Researcher: The target is an acyl carrier protein from Rhodobacterales: MWRAFDLTNGTINRASVVEFLEAELGVDLSDVANGDPLFSTGIVDSFALVTLMMYLEQQGGFRINPGDVTLDNFDTIDRIVAFCNRALV

The starting minibinder is: SPEREYEIKRRILVRKVRRRYPGVSEEKINKLIDKYGLEKVIAVFERIREVEEEYERLIEEEEDEEEARRKKAQYLKIIKLILKSLEQ

The two are predicted to dock like this:
Amino acid sequence: MWRAFDLTNGTINRASVVEFLEAELGVDLSDVANGDPLFSTGIVDSFALVTLMMYLEQQGGFRINPGDVTLDNFDTIDRIVAFCNRALV
Amino acid sequence: SPEREYEIKRRILVRKVRRRYPGVSEEKINKLIDKYGLEKVIAVFERIREVEEEYERLIEEEEDEEEARRKKAQYLKIIKLILKSLEQ
Repeated sequence: MWRAFDLTNGTINRASVVEFLEAELGVDLSDVANGDPLFSTGIVDSFALVTLMMYLEQQGGFRINPGDVTLDNFDTIDRIVAFCNRALV
Repeated sequence: SPEREYEIKRRILVRKVRRRYPGVSEEKINKLIDKYGLEKVIAVFERIREVEEEYERLIEEEEDEEEARRKKAQYLKIIKLILKSLEQ
């Protein structure tokens, strides 16, 4: 199981987000561009959104505030990576 | 036994989820458990509950009525998205 201290310096980038979604959740993203909507179109279900949130918090060692759980921040791979970069700074 | 502990945890999870989110069927919960595993499903529903409760607290603690309405609108958008997929 995860532990925050062991994963606080984990890598969050396009490759790790894609790898998480494909490997852990069984989502095929081979035809999905970094700017393509994921959750608003239903390509990735909302349960996966919450699971991704938890993965990002674990990898980055931060907590995602409820007000930041928005499609503007999470609906594409590009937006997810940008959000995490801001949170880590 | 491990099998008995597993079934107890599963029944507790189903009861908690359905009490809080009556639109989520036991069948849906079991399908999620089959796909993701019991412990991950427990953790995810606890995270959803935490997000919902923290949002409700932030809205109620907000003294600026316009800001409280903005937070509530954001909350409804996100919770609707999450719960809609769970109730399918």

Modeller: Every structure and binding effect discussed here is a computed prediction, and none has been measured.

Researcher: What does R47A do in the binder's third helix?

Modeller: Its predicted effect is negative. The replacement trades a long, positive side chain for a methyl group. Neither the mutant nor the starting design has a reliable placement on the target, so contacts cannot explain the drop. The starting design remains the baseline.

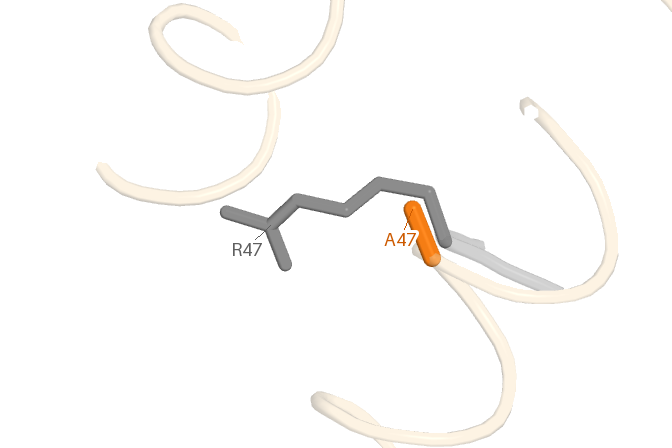
R47A with no target residue close enough to draw; close-ups show the old side chain in gray, the new one in orange and target residues in blue. The close-ups each come from a single predicted structure, whose polar contacts are dashed; the text goes by what most predictions agree on, which may be fewer bonds.

Researcher: And F45L, in the same helix?

Modeller: That is expected to hurt. Leucine keeps the position hydrophobic but gives up the aromatic ring. The binding mode is uncertain with either residue, and Phe45 stays.

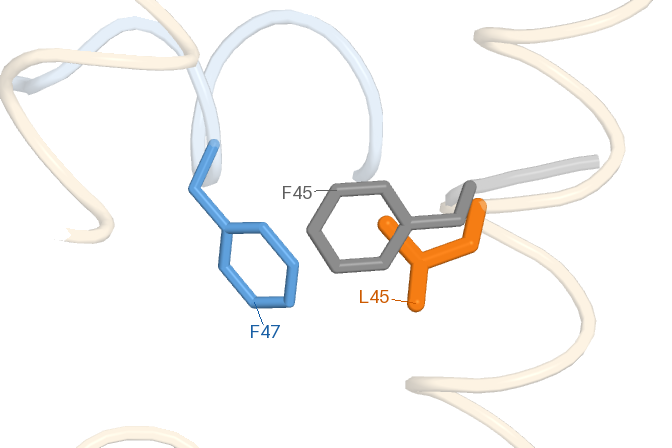
F45L, with target Phe47.

Researcher: What about reversing a charge with R47D?

Modeller: The mutant is inferior by the score. Aspartate is short, acidic and less suited to a helix than arginine, but without a dependable pose I cannot say which property matters. The baseline is unchanged.

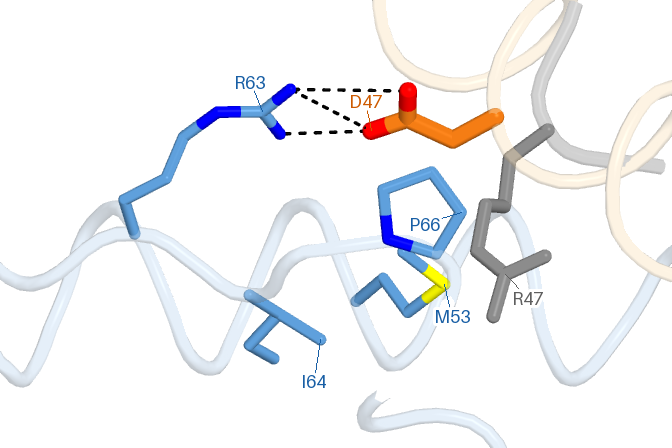
R47D, with target Met53, Arg63, Ile64 and Pro66.

Researcher: How do A43N and L86Y fare together?

Modeller: The pair is predicted to be deleterious. It puts a polar amide in helix 3 and an aromatic ring near the end of helix 4. No clear interface emerges, either replacement could be responsible, and neither is kept.

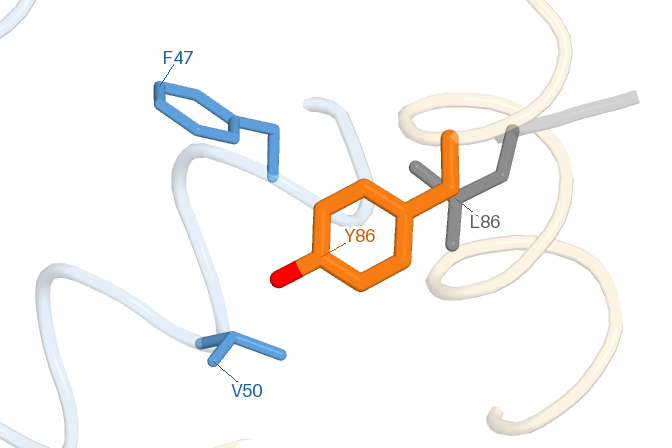
L86Y, with target Phe47 and Val50.

Researcher: Suppose A43I is combined with R47E.

Modeller: That gives a poorer predicted binder, so it is dropped. Helix 3 gains a branched hydrophobic group and an acid, and its placement stays unresolved. Every mutant lacking binder Arg47 so far falls behind, which suggests the arginine is useful, though here Ile43 may share the blame.

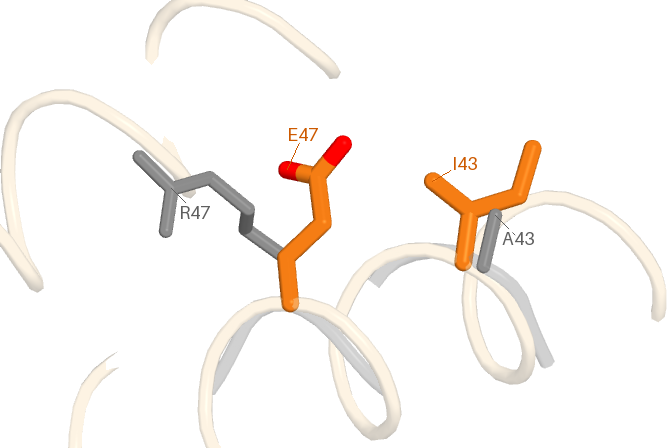
R47E and A43I, with no target residue near enough to draw.

Researcher: What happens with V41L and A43L?

Modeller: The predicted effect is negative. Both replacements enlarge hydrophobic side chains in helix 3, yet the extra bulk produces no trustworthy pose. The baseline keeps Val41 and Ala43.

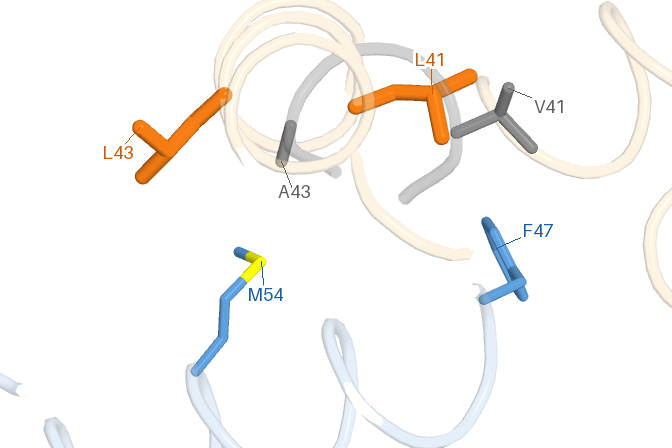
V41L and A43L, with target Phe47 and Met54.

Researcher: And I48L?

Modeller: It is predicted to be about neutral. This helix 3 replacement moves a branch point while preserving size and hydrophobicity. The binding mode is still undefined, and Ile48 stays.

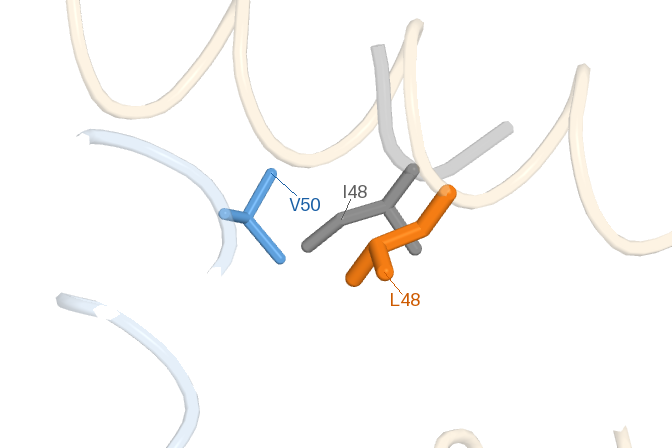
I48L, with target Val50.

Researcher: What does Y36R do in helix 2?

Modeller: The mutant is roughly level with the baseline by the score and is not adopted. An aromatic ring gives way to a flexible positive side chain, but neither version docks convincingly, so this says little about what the position prefers.

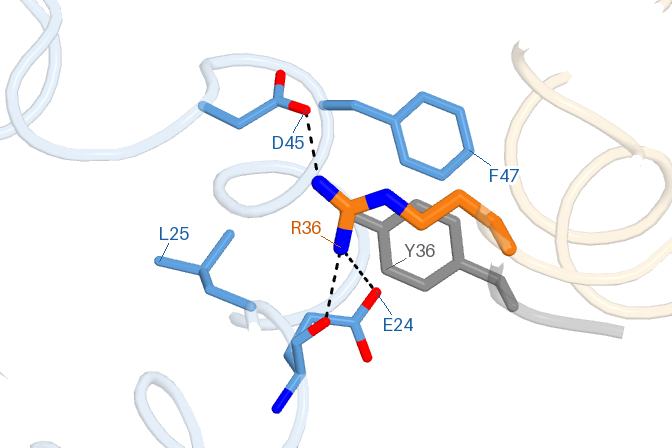
Y36R, with target Glu24, Leu25, Asp45 and Phe47.

Researcher: How about V44I, in helix 3?

Modeller: The predicted effect is strongly positive, and this becomes the baseline. With Val44 there is no reliable pose, whereas Ile44 lies against Phe47, Thr51 and Met54 on a target helix. The extra carbon plausibly helps this design settle onto that largely nonpolar surface.

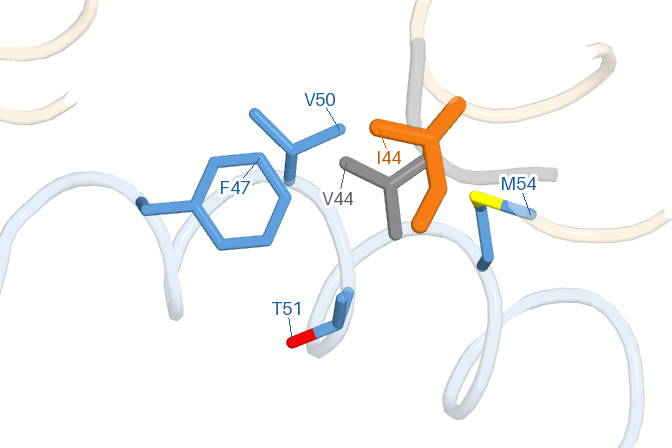
V44I, with target Phe47, Val50, Thr51 and Met54.

Researcher: What if I44V is paired with K71L in helix 4?

Modeller: That is expected to hurt badly. Val44 keeps target Phe47 and picks up Val50, but loses Thr51 and Met54. Binder Lys71 only grazes target Gly67, and Leu71 finds no lasting partner. Binder Lys35 and Tyr36 also lose their hydrogen bonds to target Glu24. New contacts, including a salt bridge from binder Glu54 to target Arg63, apparently do not compensate. The baseline keeps Ile44 and Lys71.

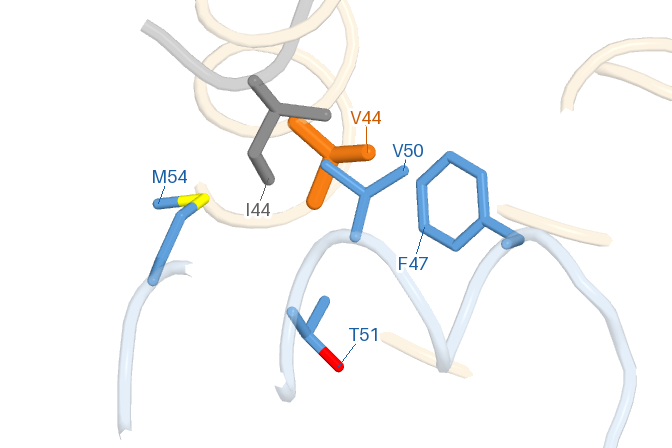
I44V, with target Phe47, Val50, Thr51 and Met54.

Researcher: And Q74R, also in helix 4?

Modeller: The mutant is a far poorer predicted binder and is discarded. Binder Gln74 rests against target Asp72, so an arginine might seem a natural partner for that acid. Instead the pose becomes unreliable. Perhaps the longer side chain does not fit, but no contacts are available to confirm that.

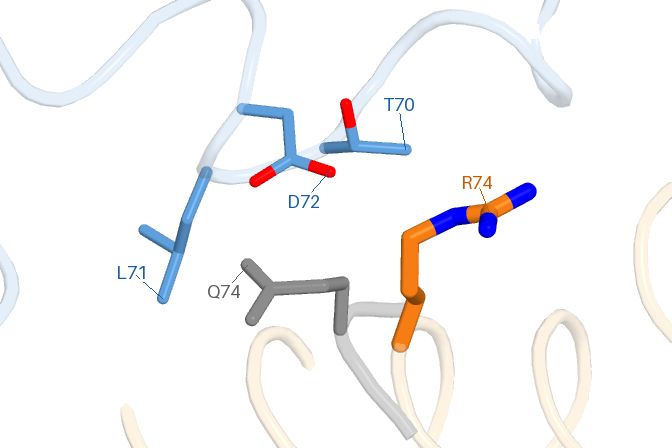
Q74R, with target Thr70, Leu71 and Asp72.

Researcher: What comes of K40Y with L81R?

Modeller: They are predicted to be strongly deleterious, and the baseline stands. Binder Lys40, in helix 3, only brushes target Met54, while binder Leu81, in helix 4, skims target Phe39, Ser40, Ser46 and Leu71. With tyrosine and arginine there, the model no longer settles on a pose. Such light contacts hardly explain so large a loss, and the two effects cannot be separated.

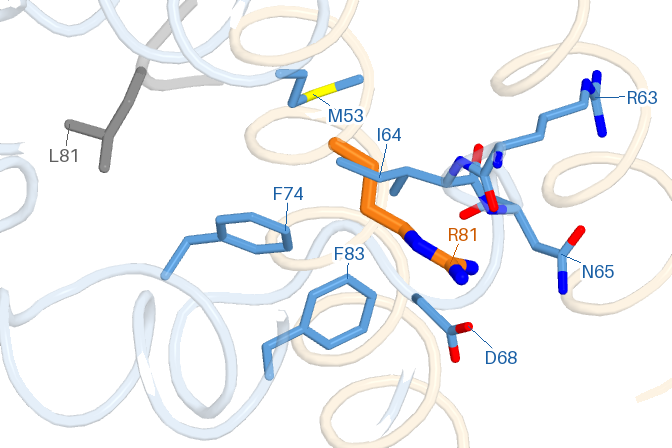
L81R, with target residues including Met53, Arg63, Ile64 and Asn65.

Researcher: What about L32M alongside Q74R?

Modeller: This mutant is far inferior by the score and is not kept. In the baseline, Leu32 in helix 2 leans on target Phe47, and Gln74 on target Asp72. The mutant has no dependable pose. Q74R does comparable damage alone, so little can be concluded about the methionine.

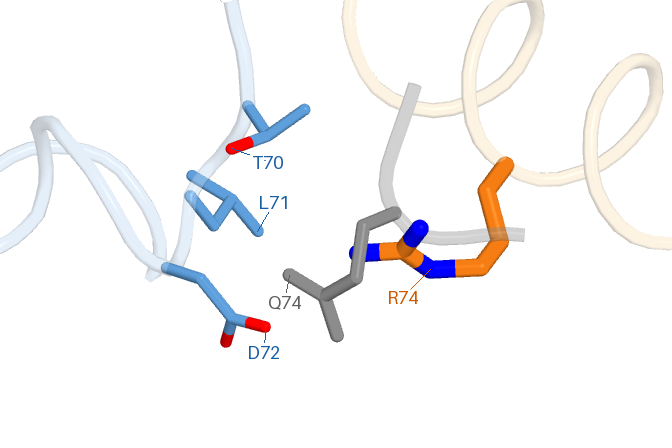
Q74R, with target Thr70, Leu71 and Asp72.

Researcher: And an acid at that position, Q74D?

Modeller: The predicted effect is strongly negative, so Gln74 stays. The contact with target Asp72 disappears, and Asp74 finds no steady substitute, possibly because it is shorter and repelled by the like charge. Binder Ser85 also loses target Phe47. Binder Ile48 now reaches that ring and binder Lys40 forms a salt bridge with target Glu24, but these seem insufficient.

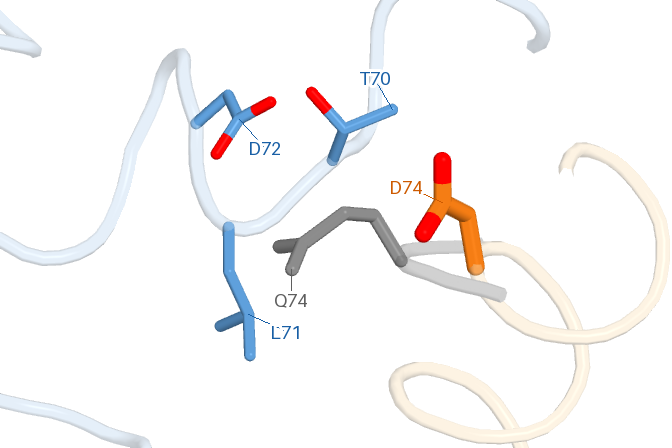
Q74D, with target Thr70, Leu71 and Asp72.

Researcher: How does K72F do together with Q74D?

Modeller: The combination is predicted to be beneficial and becomes the baseline. Binder Lys72, in helix 4, has no stable target contact, whereas Phe72 packs against target Pro66, a favorable pairing of aromatic and proline rings. The pose shifts, and Asp74 now sits against target Thr70 and accepts a hydrogen bond from the backbone of target Leu71.

Elsewhere, binder Lys35 and Tyr36 give up their hydrogen bonds to target Glu24, which pairs with binder Lys40. Binder Tyr36 moves from target Thr51 to Leu25, and Ile44 gains target Val50. Since Q74D alone is expected to hurt, Phe72 makes the difference, probably by favoring a pose in which the aspartate has a partner.

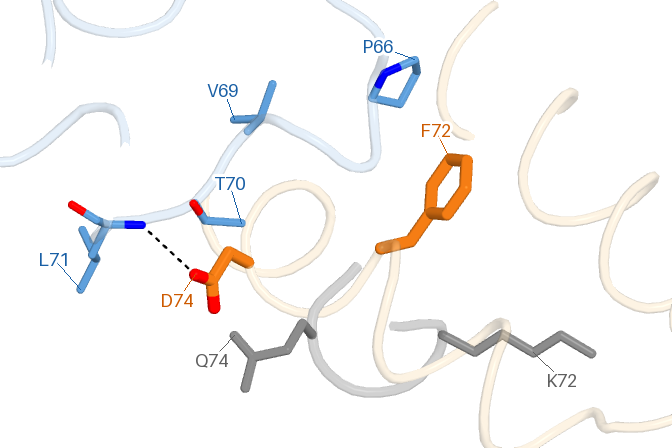
Q74D and K72F, with target Pro66, Val69, Thr70 and Leu71.

Researcher: What do Y75I and I78L do in that helix?

Modeller: They give a much poorer predicted binder, and both are rejected. Binder Tyr75 spans target Met53, Pro66 and Val69, while the smaller Ile75 no longer reaches Met53. Leu78 keeps the contacts of Ile78 with target Ser46 and Leu49 and adds Val50. Binder Arg47 moves against target Met53, and Phe72 gains target Gly67. Losing the broad tyrosine ring is a plausible cause, although neither replacement is seen alone.

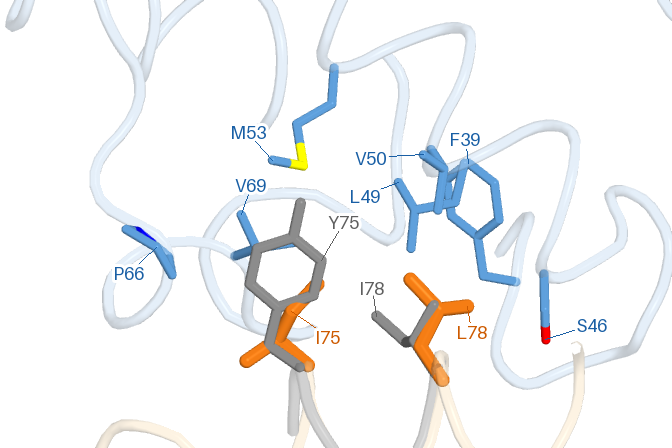
I78L and Y75I, with target Phe39, Ser46, Leu49, Val50, Met53, Pro66 and Val69.

Researcher: And K40Q with I78G?

Modeller: These are expected to hurt severely, and the baseline holds. Glutamine lacks the charge behind Lys40's salt bridge with target Glu24. Glycine removes the side chain that covers target Ser46 and Leu49, and it tends to destabilize helices. The pose becomes uncertain, and either change could account for that.

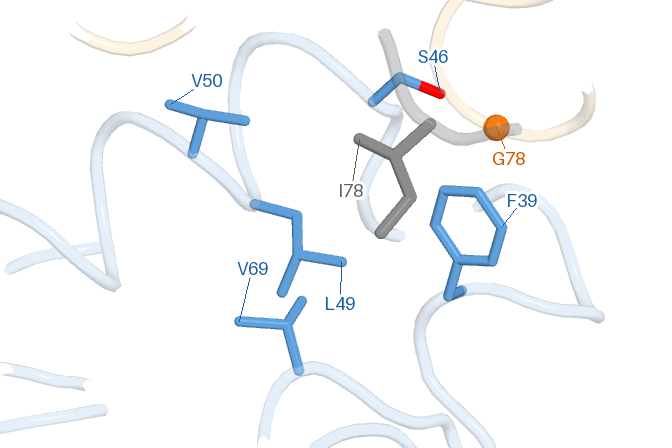
I78G, with target Phe39, Ser46, Leu49, Val50 and Val69.

Researcher: What about I44V with L81K?

Modeller: The mutant is superior by the score and takes over as the baseline. Val44 touches the same target residues as Ile44 does in this pose: Phe47, Val50 and Thr51. Lys81, like Leu81, only grazes target Phe39 and Ser46, and binder Glu54 loses its contact with target Pro66. The contacts do not explain the gain, and neither replacement can be credited alone. Valine does appear sufficient here, so the earlier advantage of isoleucine seems to depend on the surrounding design.

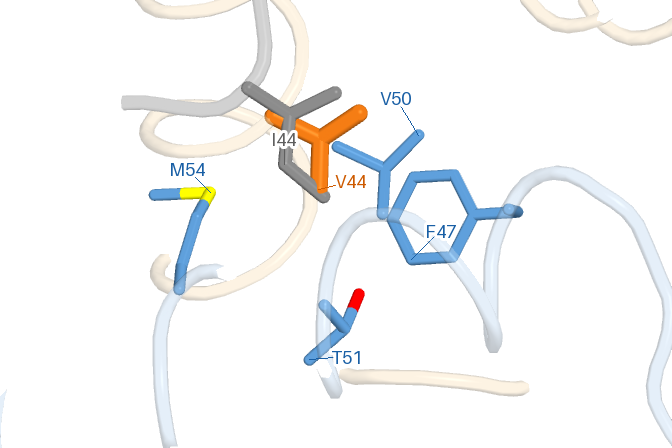
I44V, with target Phe47, Val50, Thr51 and Met54.

Researcher: Which design comes out best overall?

Modeller: That last mutant, which carries K72F, Q74D and L81K, with position 44 back to its original valine. It is a far better predicted binder than the start, and its interface is modelled with confidence. Its sequence is: SPEREYEIKRRILVRKVRRRYPGVSEEKINKLIDKYGLEKVIAVFERIREVEEEYERLIEEEEDEEEARRKFADYLKIIKKILKSLEQ

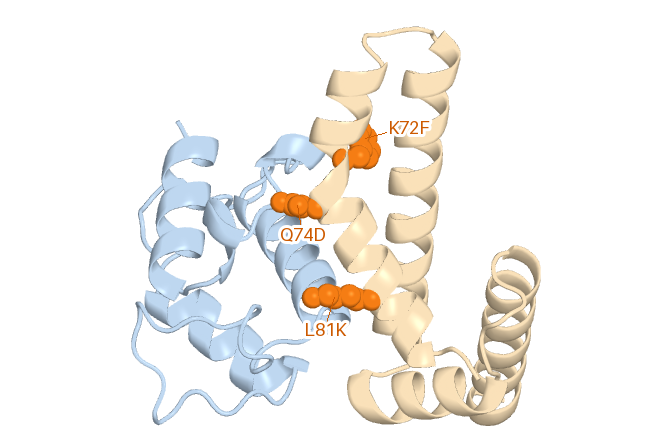
The final complex, with the target in pale blue, the binder in pale orange and side chains that differ from the start as orange spheres.

Researcher: What does this target want from a binder?

Modeller: The predictions favor hydrophobic cover for the target helix running from Ser46 to Met54. Binder Leu32, Tyr36, Val41, Val44 and Ile82 gather around target Phe47, while Ile78 covers target Phe39, Ser46 and Leu49. Position 44 suits a branched aliphatic residue, with its best size depending on context. Around target Pro66, aromatic rings are favored at binder positions 72 and 75, with Tyr75 also reaching target Met53 and Val69.

Complementary charges accompany this packing. Binder Lys35, Lys40 and Arg47 pair with target Asp45, Glu24 and Glu57 respectively, and binder Glu54 pairs with target Arg63. These roles rest mainly on the modelled structure, since few are isolated by a mutant.

The predictions argue against alanine or acids at binder position 47, leucine at 45, arginine at 74, and aspartate at 74 without Phe72. On the weaker evidence of paired replacements, they also discourage shrinking Tyr75, stripping away the Ile78 side chain or removing the charge of Lys40.